Interviewer: The target is a nitrite reductase (NO-forming) from Verrucomicrobiaceae, possibly just one domain of it: MKKLVTHLLAAACVLPLSSLVHADDSASISRGQAVYMQVCFACHQPTGMGLPPMFPALASSDWVNAKKPDRIIRMVLHGFTGPITINGKPFTSPAPLMPAQGNALNDAQIADVLTYVRNSFGNKADAVTPDQVKAIREAEKARTAMWTEAEITKIPTE

The starting design is a 63-residue minibinder: MDEEIEENMEKGLRNAKKMITSAIKNGSASEEYQEMMIAPYIVAVQYYIDFRKKREKEKKLLQ

Where do they meet?

Designer: Two binder helices lie against the target. The first faces the target's helical residues Ala34, Met37, Gln38 and Phe41. The second reaches Phe41, Cys43 and loops carrying Gln45, Pro46, Leu51, Met54, Phe55, Pro94, Ala95 and Leu97. All structures and effects on binding here are computed, not measured.

Interviewer: The starting design is the current lead, and the first mutant combines L13F and V43F. Leu13, in helix 1, rests on target Phe41, and Val43, in helix 2, on target Gln45. Is it predicted to bind more tightly?

Designer: No, less tightly, and it has no reliable placement on the target. Two added rings may crowd the interface, but neither can be singled out.

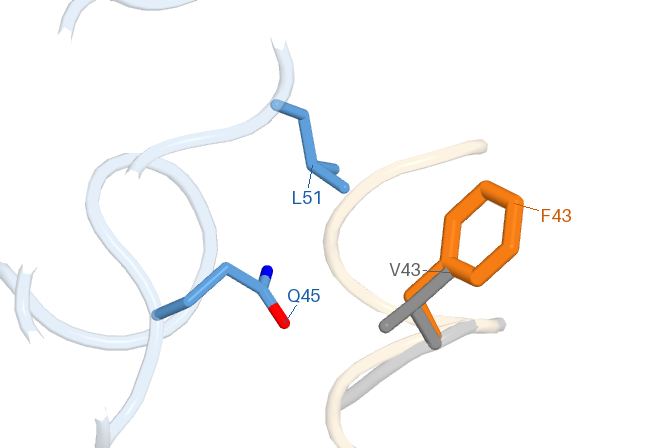
V43F near target Gln45 and Leu51, with the old side chain gray, the new one orange and target residues blue. Each close-up shows one of several predicted models, with close polar atoms joined by dashes; only those that persist from model to model count as bonds in the text.

Interviewer: K60A trims a lysine late in helix 2 that has no steady target contact. Where does it stand against the current lead?

Designer: About level in predicted binding, so it isn't kept. Ala60 makes no steady contact either, which probably explains the indifference. Elsewhere, binder Met36 picks up target Ala95, and binder Met37 loses target Cys43.

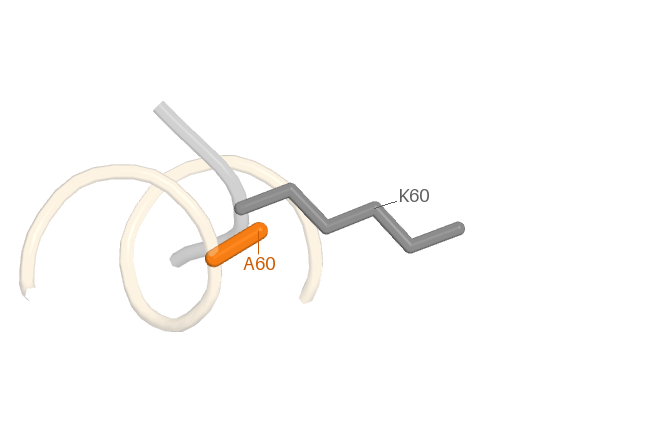
K60A, with no target residue close enough to draw.

Interviewer: A44G comes with F51Y, both in helix 2. Ala44 sits against target Phe41, while Phe51 has no lasting partner. True or false: the pair costs some binding.

Designer: True, binding is predicted to drop, and the docking becomes uncertain. Glycine removes a packing methyl group and tends to loosen helices, a plausible cause, though it isn't tested alone.

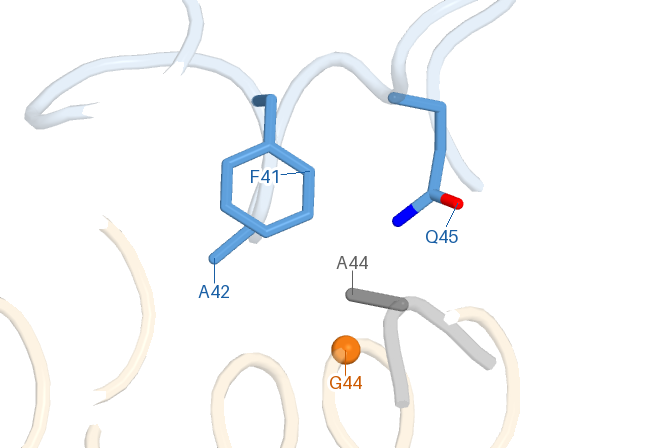
A44G beside target Phe41, Ala42 and Gln45.

Interviewer: Ala39, in helix 2, only grazes target Leu51. Does binding survive A39I intact?

Designer: Yes, predicted binding is about the same. The mutant's position on the target is uncertain, though, so I can't say what isoleucine touches. The current lead stays.

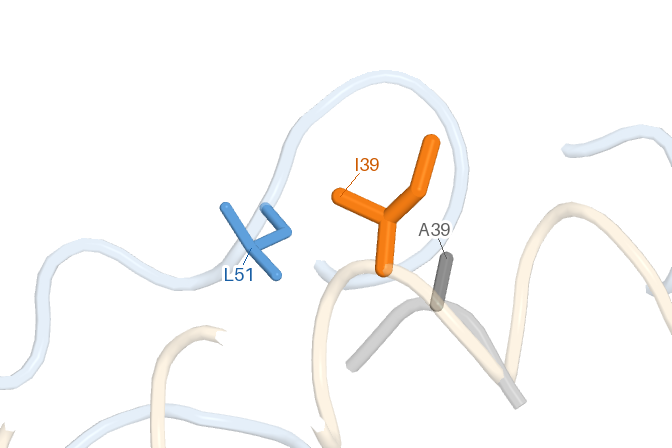
A39I near target Leu51.

Interviewer: Asn8, in helix 1, lies against target Ala34 and Gln38 and hydrogen-bonds to Gln38. Does N8L hurt or help?

Designer: It hurts predicted binding, and no dependable arrangement emerges. Leucine is similar in size but has no side-chain amide, so the lost hydrogen bond is the likely reason.

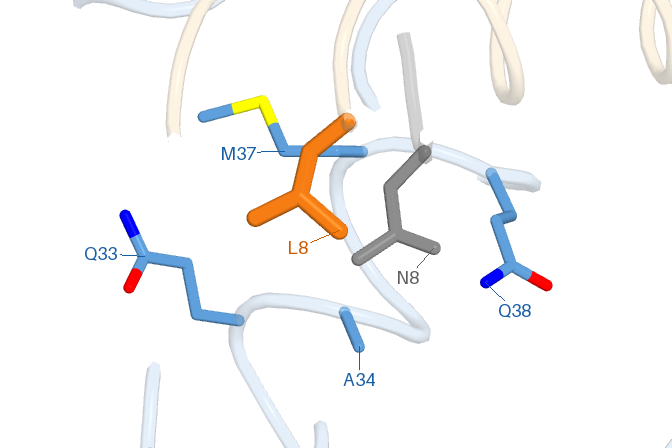
N8L among target Gln33, Ala34, Met37 and Gln38.

Interviewer: Next come K11M, E32A, M36L and P40E together. Lys11, in helix 1, touches target Gln38. In helix 2, Glu32 meets target Pro94, Met36 meets target Met54 and Pro94, and Pro40 meets target Leu51 and Phe55. Is binding tighter?

Designer: No, it is predicted to be weaker, with no trustworthy docking. Glutamate at 40 would put a charge against hydrophobic side chains, but any of the edits could contribute.

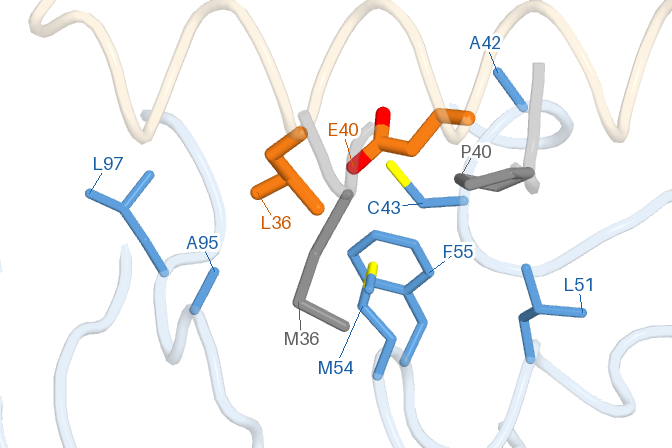
P40E and M36L with target Ala42, Cys43, Leu51, Met54, Phe55, Ala95 and Leu97.

Interviewer: What about G12H with V43H? Gly12, in helix 1, skims target Met37, Gln38 and Phe41, and Val43 leans on target Gln45. Where does this mutant stand?

Designer: Behind the current lead in predicted binding, and its placement is doubtful. Glycine may let helix 1 approach closely, leaving no room for a ring, although V43H could also be responsible.

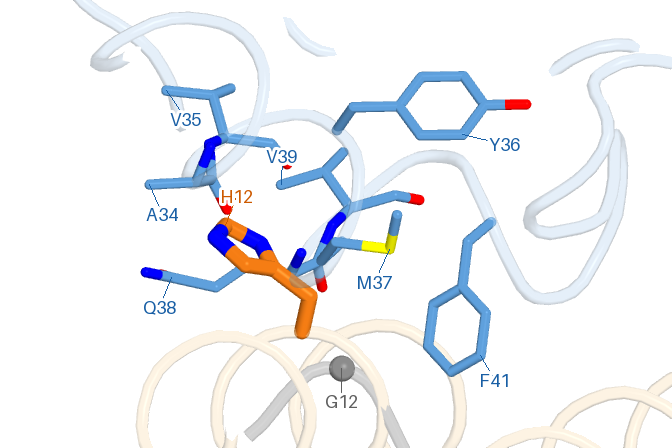
G12H laid onto the earlier design's pose, with target residues including Met37, Gln38 and Phe41.

Interviewer: Now I5L, K11I, L13I and F51Y. In helix 1, Ile5 brushes target Gln33, Lys11 contacts target Gln38, and Leu13 contacts target Phe41. Phe51 has no steady contact. True or false: this set costs binding.

Designer: False, it gains predicted binding and becomes the current lead. Leu5 packs against target Gln33 and Met37, Ile11 keeps target Gln38, Ile13 only grazes target Phe41, and Tyr51 stays uninvolved. Binder Met36 adds target Phe55 and Ala95, and binder Ala39 adds target Met54. Broader hydrophobic packing probably helps, but the credit belongs to the whole set.

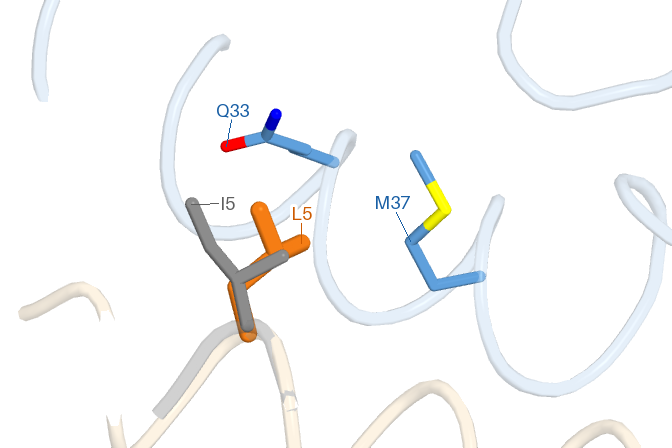
I5L beside target Gln33 and Met37.

Interviewer: Glu10, in helix 1, has no stable contact with the target. Does binding come through E10L intact?

Designer: Yes, and it is predicted to improve, so the edit is carried forward. Leu10 has no steady contact either, though binder Pro40 now meets target Ala42 and Cys43. The effect seems indirect, and the contacts don't explain how it arises.

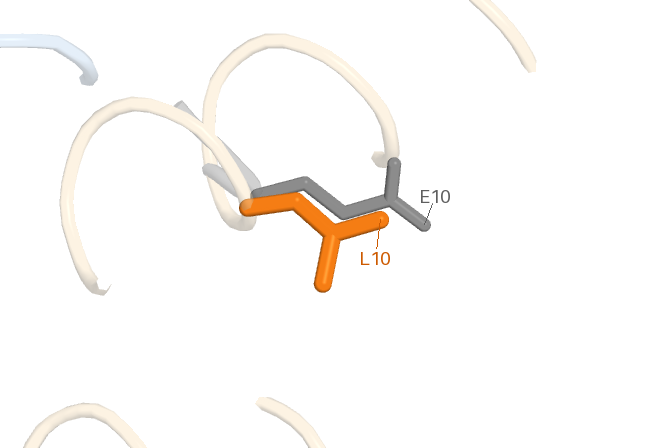
E10L, with no target residue within drawing range.

Interviewer: Met9, also in helix 1, rests against target Met37. Does M9W hurt or help?

Designer: It hurts predicted binding badly, leaving no reliable placement. Methionine is slim and flexible, and tryptophan's rigid double ring probably can't fit the same space.

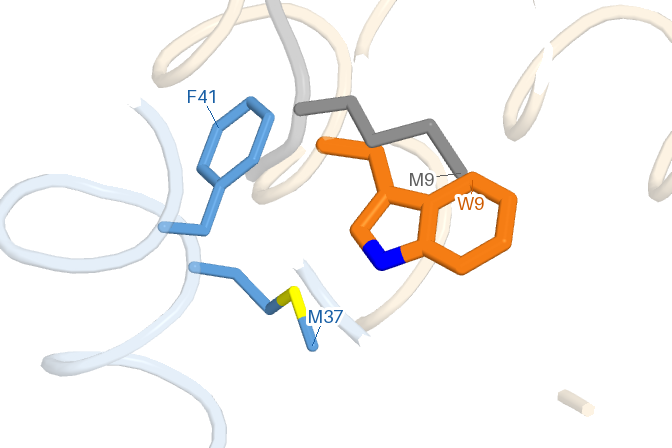
M9W next to target Met37 and Phe41.

Interviewer: Take N8L, I11M, A16D and A44Q together. Asn8 touches target Ala34 and hydrogen-bonds to target Gln38, which Ile11 also contacts. Ala16, in helix 1, brushes target Ala42, and Ala44 sits on target Phe41 and Ala42. Tighter than the current lead?

Designer: No, predicted binding is far weaker, and the docking is unresolved. N8L was already unfavorable alone, and replacing closely placed alanines with larger polar residues may add to the damage.

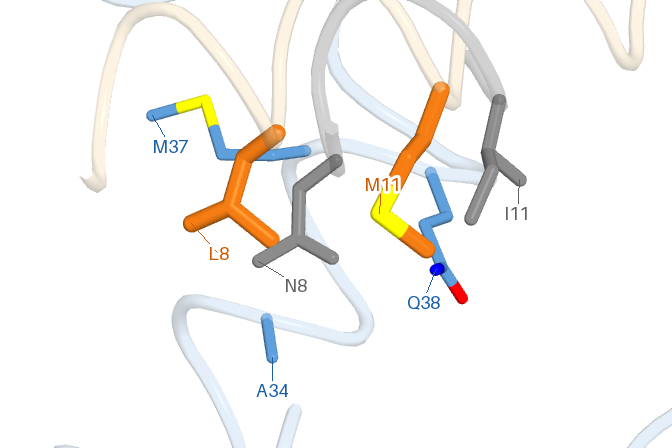
N8L and I11M near target Ala34, Met37 and Gln38.

Interviewer: A39I returns, with K54Q. Ala39 now contacts target Met54, while Lys54, further along helix 2, has no steady partner. Where does the pair stand?

Designer: Ahead in predicted binding, making it the current lead. Ile39 keeps target Met54, Gln54 makes no steady contact, and binder Met36 engages target Pro94. Isoleucine may offer the methionine more hydrophobic surface. But A39I alone was neutral earlier, so the gain may depend on K54Q or the intervening edits.

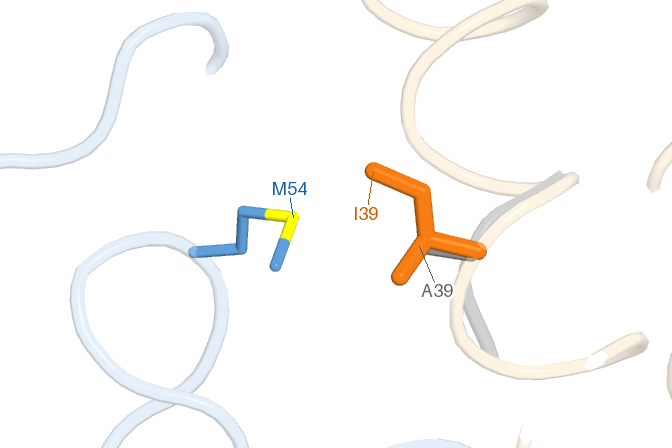
A39I beside target Met54.

Interviewer: Consider N8V, I11Y, M36F and P40Y. Asn8 and Ile11 hold target Gln38, with Asn8 also on target Ala34. Met36 spans target Met54, Phe55, Pro94 and Ala95, and Pro40 lies against target Ala42, Cys43 and Phe55. True or false: binding is lost.

Designer: True, the predicted loss is large, and no convincing complex forms. Valine can't supply the asparagine's hydrogen bond, and the new aromatic rings may overfill the interface. Their shares can't be separated.

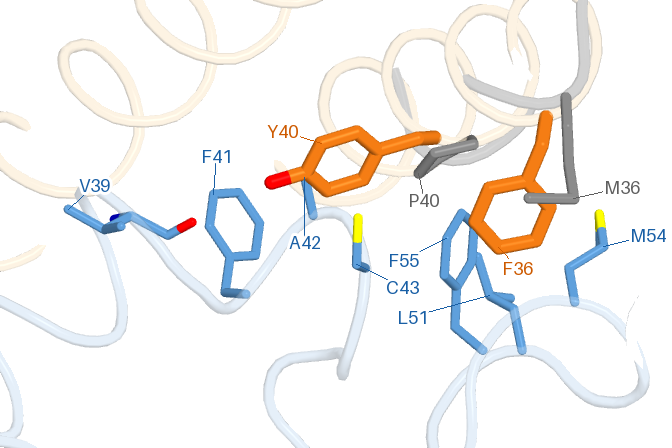
M36F and P40Y laid onto the earlier design's pose, with target residues including Ala42, Cys43, Met54 and Phe55.

Interviewer: Tyr47, in helix 2, lies on target Pro46. Does binding survive Y47V intact?

Designer: No, it is predicted to weaken. Valine still touches target Pro46 and even adds target Phe41. Aromatic rings stack well on proline, and a small branched side chain probably can't replace that broad face.

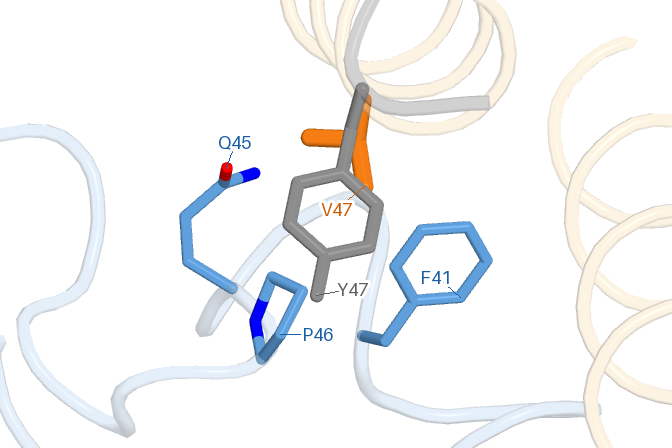
Y47V with target Phe41, Gln45 and Pro46.

Interviewer: Next are I11Q, E32M, P40Q and Y47H. Ile11 contacts target Gln38, Glu32 target Pro94, and Tyr47 target Pro46, while Pro40 meets target Ala42, Cys43 and Phe55. Do they hurt or help?

Designer: They hurt predicted binding severely, and the placement is unreliable. Positions 11, 40 and 47 all become more polar, which may spoil their packing. Glutamine could also be too long at 40, though no edit is isolated.

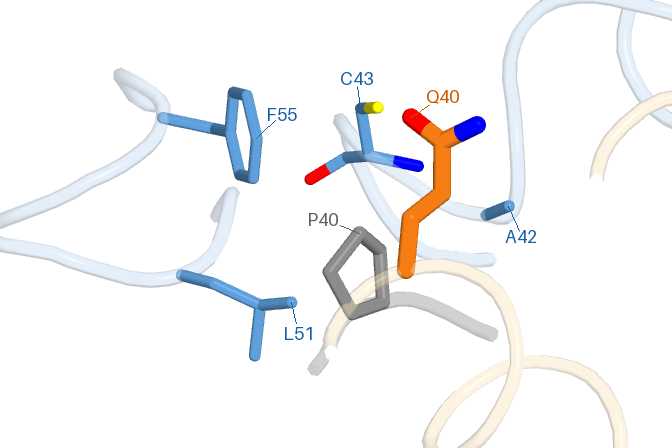
P40Q laid onto the earlier design's pose, near target Ala42, Cys43, Leu51 and Phe55.

Interviewer: And I11G with E32Q, where Ile11 rests on target Gln38 and Glu32 on target Pro94? Is binding tighter?

Designer: No, it is predicted to be much weaker. Gly11 hardly reaches target Gln38, Gln32 only skims target Pro94 and Ala95, and binder Leu5 loses target Met37. Glycine may strip packing and unsettle helix 1, but the lost charge at 32 could matter too.

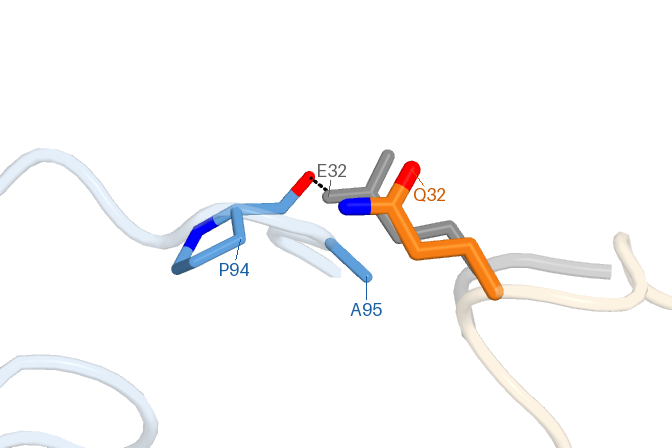
E32Q near target Pro94 and Ala95.

Interviewer: P40A changes the helix 2 proline that sits against target Ala42, Cys43 and Phe55. Where does it stand?

Designer: Far ahead in predicted binding, so it becomes the current lead. Ala40 only lightly touches those residues and target Leu51, so extra packing here doesn't explain the gain. Proline lacks a backbone NH and strains a helix. Alanine may relieve that while staying small, unlike the glutamate, tyrosine and glutamine in the weaker combined mutants.

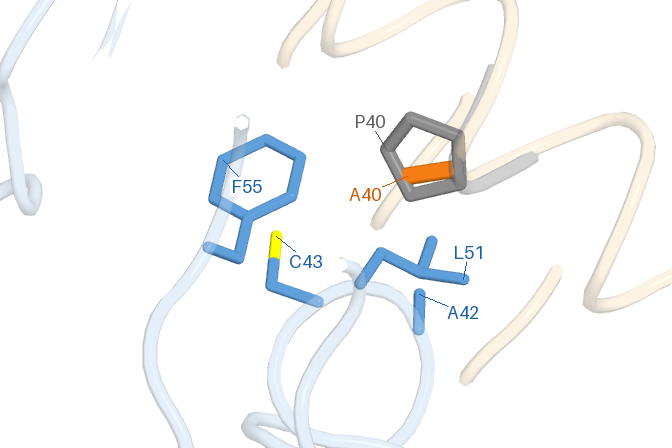
P40A with target Ala42, Cys43, Leu51 and Phe55.

Interviewer: Which design is best overall?

Designer: That one, carrying I5L, E10L, K11I, L13I, A39I, P40A, F51Y and K54Q. It is predicted to bind far better than the start, with a confidently modelled interface.

Its sequence is: MDEELEENMLIGIRNAKKMITSAIKNGSASEEYQEMMIIAYIVAVQYYIDYRKQREKEKKLLQ

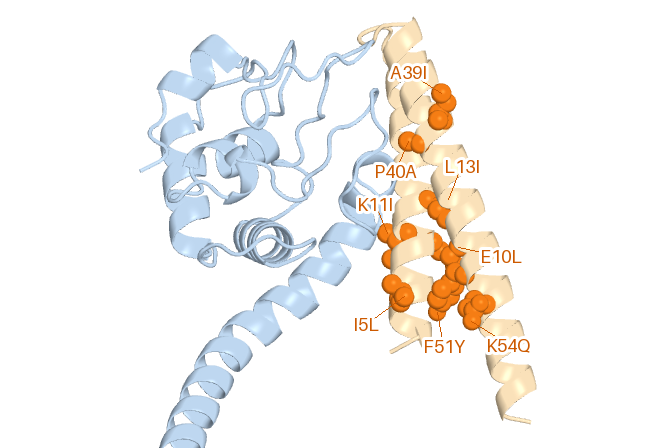
The whole final complex, with the target pale blue, the binder pale orange and side chains that differ from the start as orange spheres.

Interviewer: So what does this target want from a binder?

Designer: The predictions favor mostly hydrophobic packing, with polar anchors at target Gln38. In helix 1, Asn8 hydrogen-bonds to that glutamine, Asn15 bonds to its backbone, and Ile11 packs against it. Leu5 and a flexible Met9 cover target Met37, with Met9 also on target Phe41, and Met19 reaches target Pro99.

In helix 2, binder Met36, Met37 and Ile39 cover the hydrophobic patch around target Met54 and Phe55. Tyr33 meets target Leu97, and Val43 meets target Leu51. The predictions favor small, helix-friendly alanine at 40 and 44, and tyrosine's ring over target Pro46 at 47.

On single-edit evidence, they argue against leucine at 8, tryptophan at 9, proline at 40 and valine at 47. More tentatively, from combined edits, they disfavor glycine at 11 or 44, and bulky or charged side chains at the close approaches of 12, 16, 40, 43 and 44.